Nanobody designs against an EthD domain-containing protein

The target is an EthD domain-containing protein from Actinomycetes: MHKLLVLYPHPTDPEAFKAHYEGTHLPLAAKLPGMLDHRYTFEVHAEPESPYFALFEADFPDAATMAAALASPEGQAVQADVPNYATGGAVVLDYPVLTR

The starting nanobody, numbered sequentially along its chain, is: EVQLVESGGGLVQAGESLRLSCAASGSIASADNVGWYRQPPGKQREGVAAILRNGKTDYAESVKGRFAISKANAKNTVYLQMNSLRPEDTAVYYCKVWLDWINYWGQGTQVTVSS

The predicted pose of the binder on its target:
Amino acid sequence: MHKLLVLYPHPTDPEAFKAHYEGTHLPLAAKLPGMLDHRYTFEVHAEPESPYFALFEADFPDAATMAAALASPEGQAVQADVPNYATGGAVVLDYPVLTR
Amino acid sequence: EVQLVESGGGLVQAGESLRLSCAASGSIASADNVGWYRQPPGKQREGVAAILRNGKTDYAESVKGRFAISKANAKNTVYLQMNSLRPEDTAVYYCKVWLDWINYWGQGTQVTVSS
């Protein structure tokens, strides 16, 4: 199991972010090949306050499947769309999932 | 690599206008987005205005109708026109460019609005 995590710092216009994200970006992200599942939130909590407005998680069978998805035309379309809504930028992380 | 220098800040009276400029050391025509942020005294830096890659402009609710962002790609410059200034607009204003997944920041220019 390998996870992709995207963290979004606070945007200039949160309502514009949400509208584009749900109306355009998520439909693109849903097309990523080999993705097992995905989820998101606009409510990220931290003490004393969250540096992030939103996050996205995606599950892949392994790192190679994730890398192929990001290199695919679908992955390129997803990455090219981020500047259309993410005025605070984005932090992209990936990691293997260890189980006990 | 992009270096950013802001100018046009100063001390003004409430209700007056200022125009901020942000000169970039490299081309901003391919920037993913450009924007202005501000840090009020004792507060965290907050987004003010942005031009997204698709050309759309976004504004913080507190400045909508009063501020206008623009860019001149031929001059590698981003502008912020600030009208109807209020004391709560007092802050250090920063220019930001997002290019190739890297945020580039200016050093800031002080805007002080007296009542």

All structures and binding outcomes here are computational predictions, and none has been measured.

1. Under p.Asn54Thr/p.Trp101Asn, predicted affinity falls sharply, and no reliable pose emerges. In the starting binder, Asn54 of CDR2 rests against the target's Asn84, while Trp101 of CDR3 covers its Val82, Ala90 and Val92. A small polar amide is a poor substitute for an indole on that hydrophobic patch, though either replacement could be responsible.

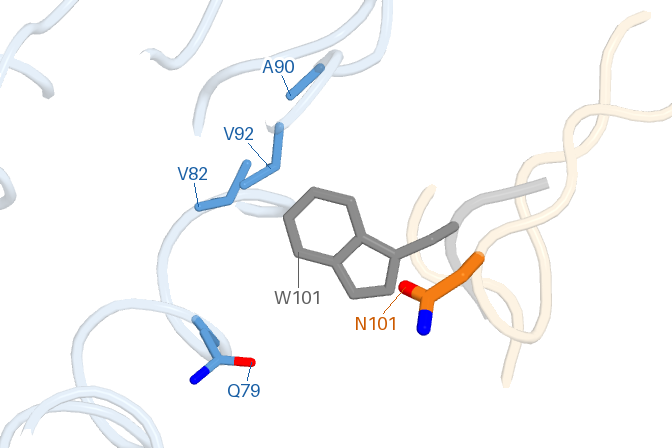
The p.Trp101Asn variant is laid onto the earlier pose near target Gln79, Val82, Ala90 and Val92, with the old side chain gray, the new one orange and target residues blue. Only one of the repeated predictions is pictured each time, with dashes for its possible hydrogen bonds; the description keeps to bonds found in a majority of the models.

2. With p.Val34Ala/p.Arg53Ser, the binder is expected to hold the target much more loosely, and its placement becomes uncertain. Arg53 of CDR2 lies against the target's Pro83, whereas Val34 of CDR1 has no persistent target contact. Shortening the first could cost interface packing and shortening the second could unsettle the fold, but this pair cannot separate the two.

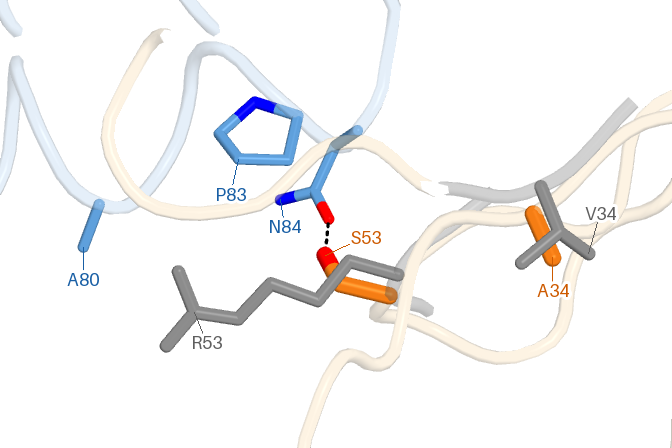
The p.Val34Ala/p.Arg53Ser replacements are shown with target Ala80, Pro83 and Asn84.

3. Next is p.Leu99Phe, predicted to bind about as tightly as the best design so far, which stays in place. Neither side chain at this CDR3 position makes lasting contact with the target, so the ring presumably has nothing to gain.

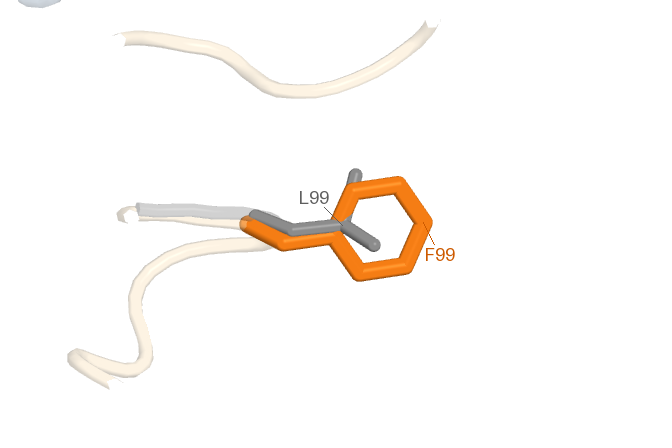
The p.Leu99Phe replacement is shown, with no target residue near enough to draw.

4. The p.Trp98Phe variant is judged far worse in predicted binding, with no dependable pose. The binder's Trp98, in CDR3, spans the target's Val82, Pro83, Ala86 and Gly89. Phenylalanine is also aromatic, so the size and shape of the indole seem to matter among these small, nonpolar residues.

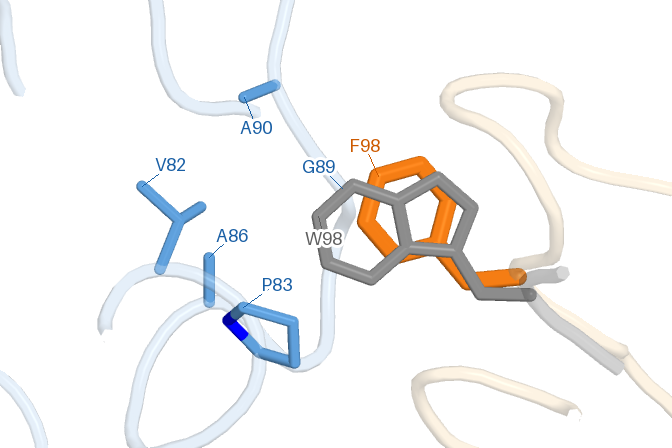
The p.Trp98Phe replacement is shown with target Val82, Pro83, Ala86, Gly89 and Ala90.

5. Under p.Asp100Lys/p.Ile102Lys, predicted affinity rises, and both lysines are carried forward. Neither CDR3 position steadily touches the target before or after, so contacts do not explain the gain. Added positive charge may suit this acidic target, or the loop may sit more favorably; neither lysine can be credited alone.

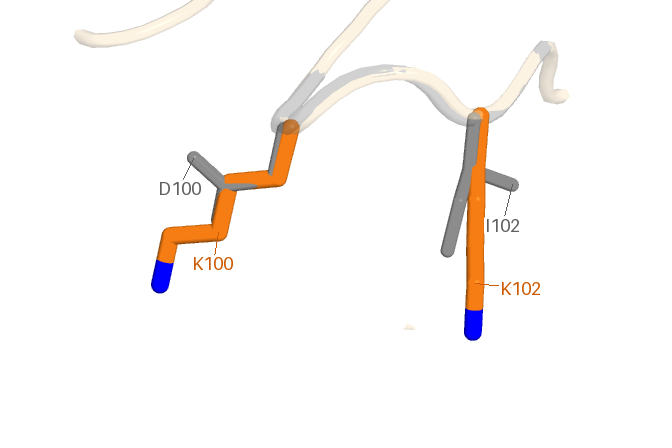
The p.Asp100Lys/p.Ile102Lys replacements are shown, with no target residue near enough to draw.

6. Once p.Asp58Gln is introduced, the binder is predicted to bind more loosely. Asp58 of CDR2 sits against the target's Thr12 and Asp13, close to a like charge. Glutamine removes that repulsion, reaches target Ala16, and hydrogen-bonds to Thr87 and the Asp13 backbone. However, the backbone hydrogen bond between binder Arg53 and target Pro83 disappears. The longer side chain may gain its contacts at the expense of how CDR2 sits.

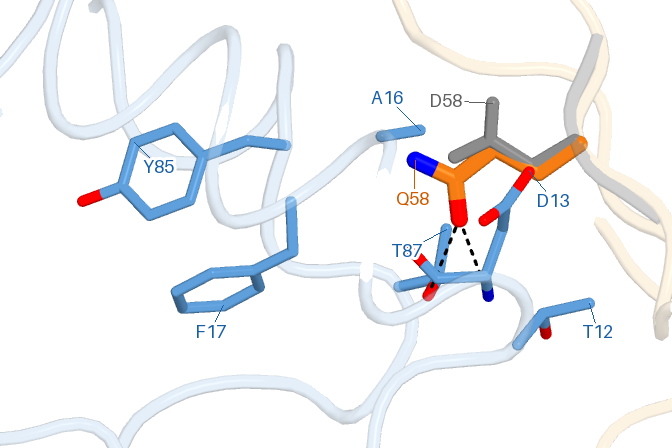
The p.Asp58Gln replacement is shown with target Thr12, Asp13, Ala16 and Thr87.

7. The pair p.Lys56Tyr/p.Tyr59Gly gives a much looser predicted binder than the best design so far. In CDR2, Tyr56 loses the lysine's glancing contact with target Ala16, while position 59 still grazes target Thr12 and Asp13. Framework Tyr37 and Gln44 gain contacts, but binder Leu52 leaves target Tyr85, and binder Arg53 and Asn54 lose hydrogen bonds to Pro83 and Asn84. Either new bulk or a more flexible backbone could be disturbing the loop.

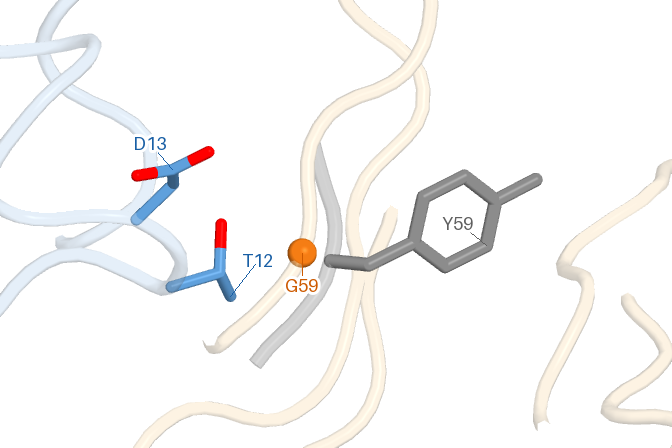
The p.Tyr59Gly replacement is shown with target Thr12 and Asp13.

8. For p.Asp58Asn/p.Trp98Phe, computed binding is far worse, and the complex cannot be placed reliably. Asparagine would remove the like charge beside target Asp13, but the binder again loses its indole over target Val82 and Pro83. That loss was enough in design 4, so we learn little about Asn58.

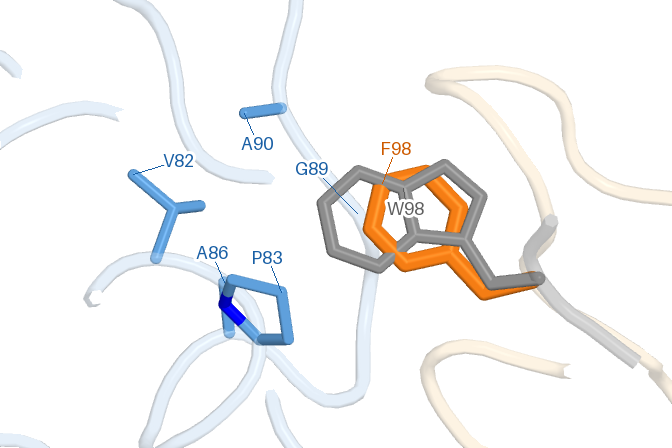
The p.Trp98Phe replacement is shown with target Val82, Pro83, Ala86, Gly89 and Ala90.

9. Under p.Asp32Thr/p.Asn54Gln, modelled affinity drops steeply, leaving no credible pose. Asp32 of CDR1 leans on the target's Pro83, and binder Asn54 touches target Asn84 and shares a backbone hydrogen bond with it. Branching at 32 or extra length at 54 could spoil the fit against this helix.

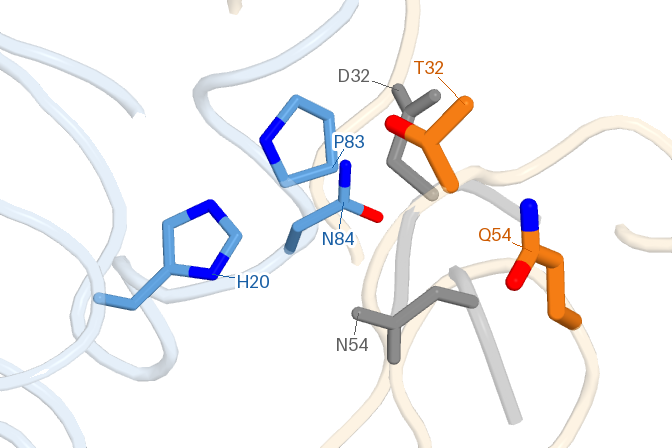
The p.Asp32Thr/p.Asn54Gln replacements are shown with target His20, Pro83 and Asn84.

10. With p.Asp32Asn/p.Arg53Tyr, the binder is expected to bind far more loosely, and its position is unresolved. Both original residues meet the target's Pro83, with Arg53 also bonding to it backbone to backbone. A rigid ring may fit there less readily than flexible arginine, although the lost charge at 32 could also matter.

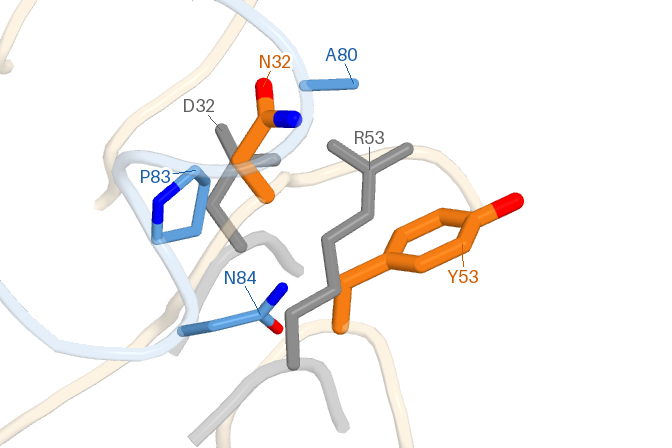
The p.Asp32Asn/p.Arg53Tyr replacements are shown with target Ala80, Pro83 and Asn84.

11. Next, p.Asn54His/p.Lys56Phe yields a much weaker predicted binder, without a trustworthy pose. Rings replace the asparagine beside target Asn84 and the lysine that brushes target Ala16, perhaps crowding the CDR2 turn. Each replacement of Asn54 has fared badly, but always in company with another change.

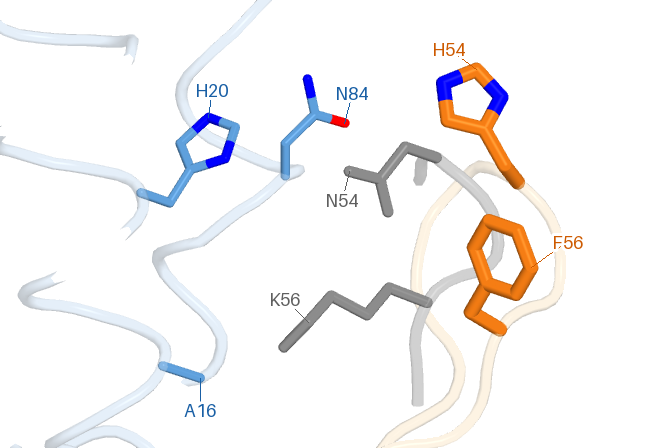
The p.Asn54His/p.Lys56Phe replacements are shown with target Ala16, His20 and Asn84.

12. The p.Leu52Glu variant is judged far worse in predicted binding, and no convincing complex results. Leu52 of CDR2 nestles against the target's Asn84, Tyr85 and Thr87. Glutamate would put a carboxylate in this sheltered spot, probably paying to shed water with no positive partner among those residues.

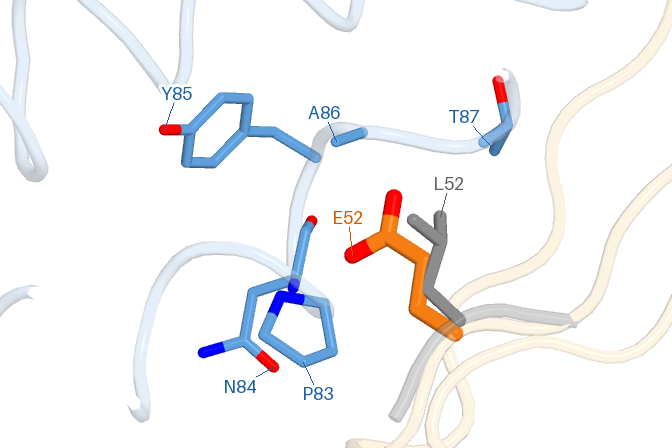
The p.Leu52Glu variant is laid onto the earlier pose beside target Pro83, Asn84, Tyr85, Ala86 and Thr87.

13. Under p.Asn33Asp/p.Asp58Ser, predicted affinity falls a long way. Asn33 of CDR1 hydrogen-bonds to the backbone of target Ala86, whereas Asp33 merely touches Pro83, and Ser58 loses hold of target Thr12 and Asp13. The pose shifts, bringing binder Asp32 and Trp98 to target Ala80 and Gln79 and taking binder Ala50 off Thr87. Aspartate's inability to donate a side-chain hydrogen bond may contribute, as may the shorter residue at 58.

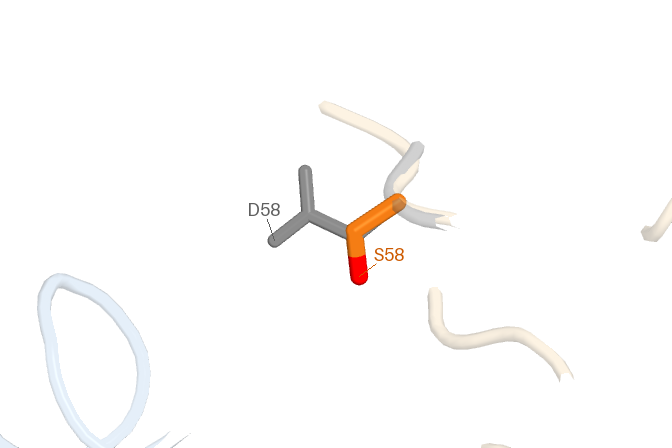
For p.Asp58Ser, the old binder is laid onto the new pose, with no target residue near enough to draw.

14. Once p.Asn33Gln/p.Leu99Phe is introduced, the binder is predicted to bind more tightly, and both replacements are kept. Gln33 trades the bond to target Ala86 for one to the Pro83 backbone and lies against Thr87. Binder Trp101 gains target Gln79, while binder Leu52 gives up Tyr85 and Thr87. Phe99 still has no steady contact and was neutral in design 3, so the longer amide at 33 is the likelier source of the gain.

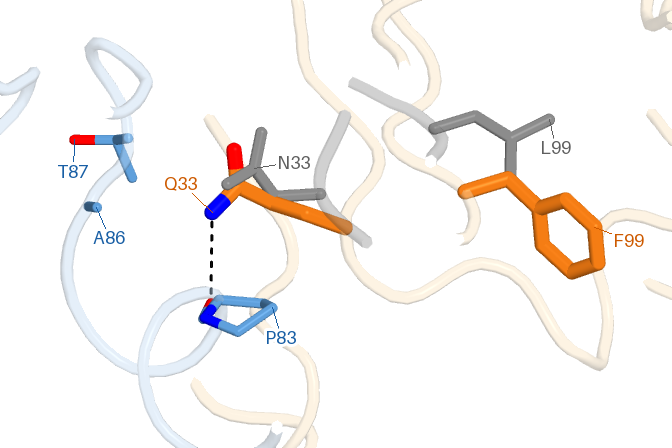
The p.Asn33Gln/p.Leu99Phe replacements are shown with target Pro83, Ala86 and Thr87.

15. Next is p.Lys56Gly, predicted to bind more tightly than the best design so far, which it replaces. The binder loses only a marginal contact with target Ala16, and glycine makes no lasting one, so contacts do not account for this. Glycine may ease the CDR2 turn, an idea consistent with the poor showing of the pairs that put aromatic rings here.

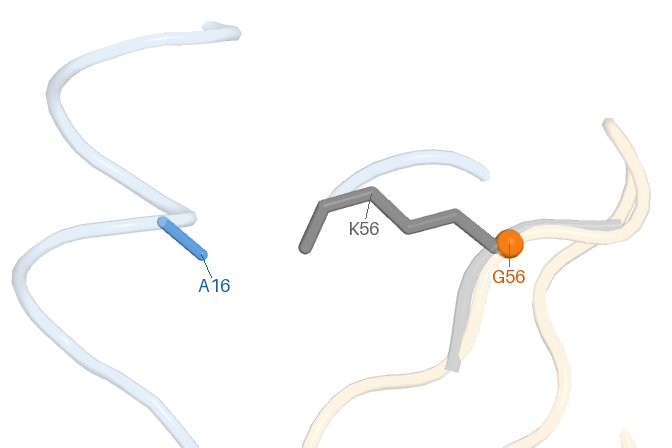
The p.Lys56Gly replacement is shown with target Ala16.

16. The p.Tyr59Ser variant is judged about equivalent in predicted binding and is not kept. Serine, like tyrosine, only skims the target's Thr12 and Asp13. The ring seems dispensable, which suggests that design 7 suffered from Tyr56 or from glycine's flexibility at 59.

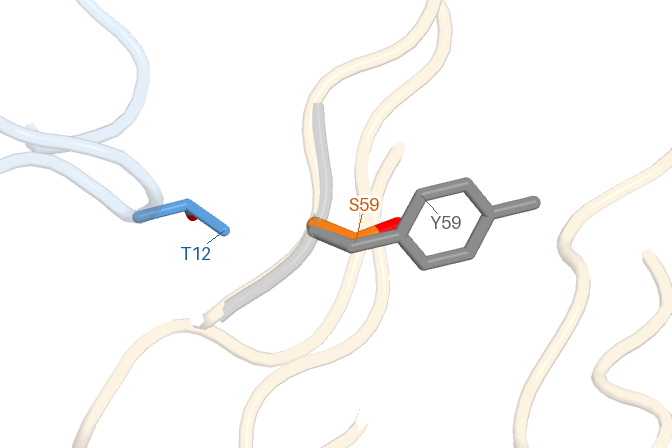
The p.Tyr59Ser replacement is shown with target Thr12.

17. Under p.Gln33Asn/p.Asp58Glu, computed affinity declines sharply. Binder Asn33 returns to the target's Ala86 backbone, surrendering Pro83 and Thr87, while Glu58 still touches target Asp13. Binder Leu52 regains Thr87 and binder Asn103 bonds to the Gly88 backbone, but CDR2 loses contacts with target Ala80 and Asn84. The reversal probably undoes the gain of design 14, and a longer residue at 58 may again unseat the loop.

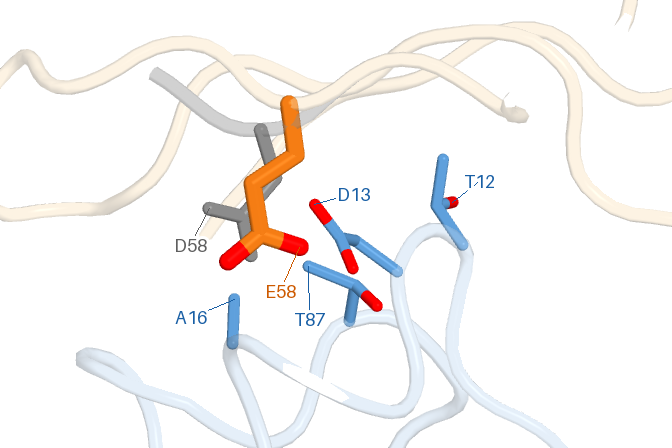
The p.Asp58Glu replacement is shown with target Thr12, Asp13, Ala16 and Thr87.

18. With p.Asp32Pro/p.Leu52Lys, the binder is expected to bind much more loosely. The pose shifts: Pro32 moves from target Pro83 to Gln79 and Ala80, and Lys52 touches Pro83 and hydrogen-bonds to Asn84. Binder Trp98 finds new contacts, but Gln33 and Tyr37 lose their bonds to the target's Pro83 and Thr87 backbones. A charge at 52 again accompanies a poor result, though proline could equally be distorting CDR1.

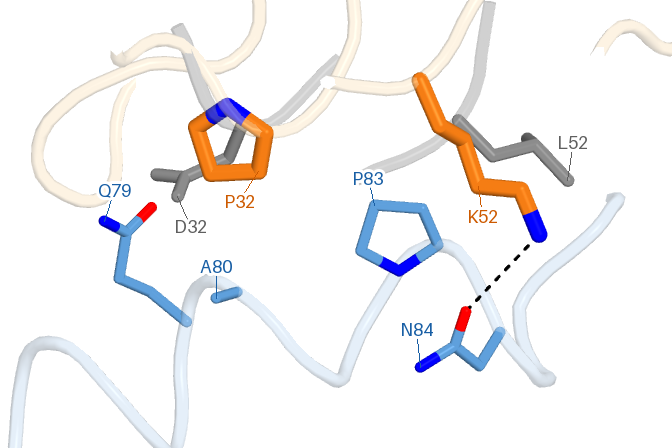
For p.Asp32Pro/p.Leu52Lys, the old binder is laid onto the new pose beside target Gln79, Ala80, Pro83 and Asn84.

19. The pair p.Arg53Ser/p.Phe99Lys is predicted to bind about as tightly as the best design so far and is not adopted. Ser53 loses arginine's packing and hydrogen bond at target Ala80, but still touches Pro83 and bonds to it through the backbone. Position 99 remains out of steady contact. Arginine therefore looks dispensable here, pointing to p.Val34Ala in design 2, although the background has since changed.

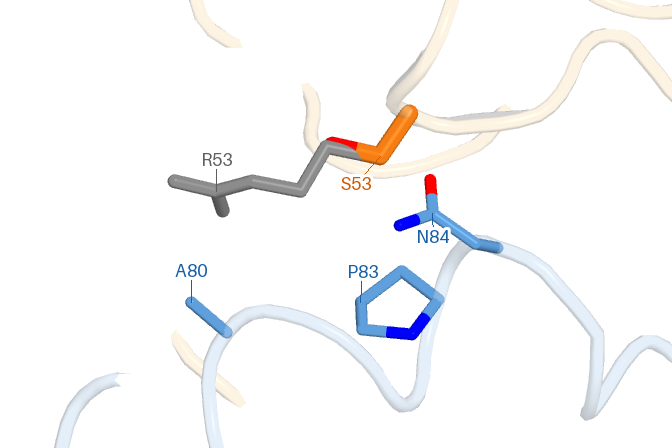
The p.Arg53Ser replacement is shown with target Ala80, Pro83 and Asn84.

The overall best is design 15, which carries p.Asn33Gln/p.Lys56Gly/p.Leu99Phe/p.Asp100Lys/p.Ile102Lys. It has a confidently modelled interface and is predicted to bind far better than the starting nanobody.

Its sequence is: EVQLVESGGGLVQAGESLRLSCAASGSIASADQVGWYRQPPGKQREGVAAILRNGGTDYAESVKGRFAISKANAKNTVYLQMNSLRPEDTAVYYCKVWFKWKNYWGQGTQVTVSS

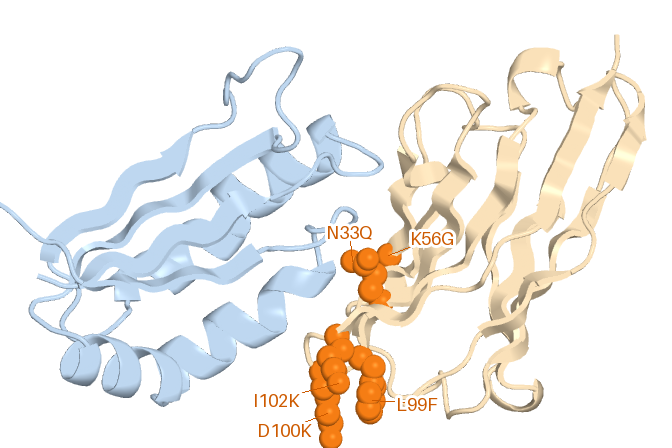
The final complex is shown with the target pale blue, the binder pale orange and side chains that differ from the start as orange spheres.

The predictions favor a binder that grips the target's helix at Gln79 to Asn84 and the loop that follows. They favor tryptophan at binder position 98, over target Val82, Pro83, Ala86 and Gly89, and less conclusively at 101, over Gln79, Val82 and Val92. Exposed target backbone calls for hydrogen-bonding side chains: binder Gln33 for Pro83, and binder Tyr37 and Lys96 for Thr87, although those last two were never varied.

Elsewhere in the binder, the models prefer leucine at 52, glycine at 56 and the lysine pair at 100 and 102. Asp32, Val34 and Asn54 are prudent to keep, though each was changed only in combination. Asp58 is also worth retaining despite its proximity to target Asp13, which forms a salt bridge with binder Lys64. Position 99 looks permissive, and 53 and 59 tolerate serine. The changes to avoid are a smaller ring at 98, a charge at 52, probably bulk at 54 and 56, and new contacts that come at the cost of CDR2's hold on target Pro83 and Asn84.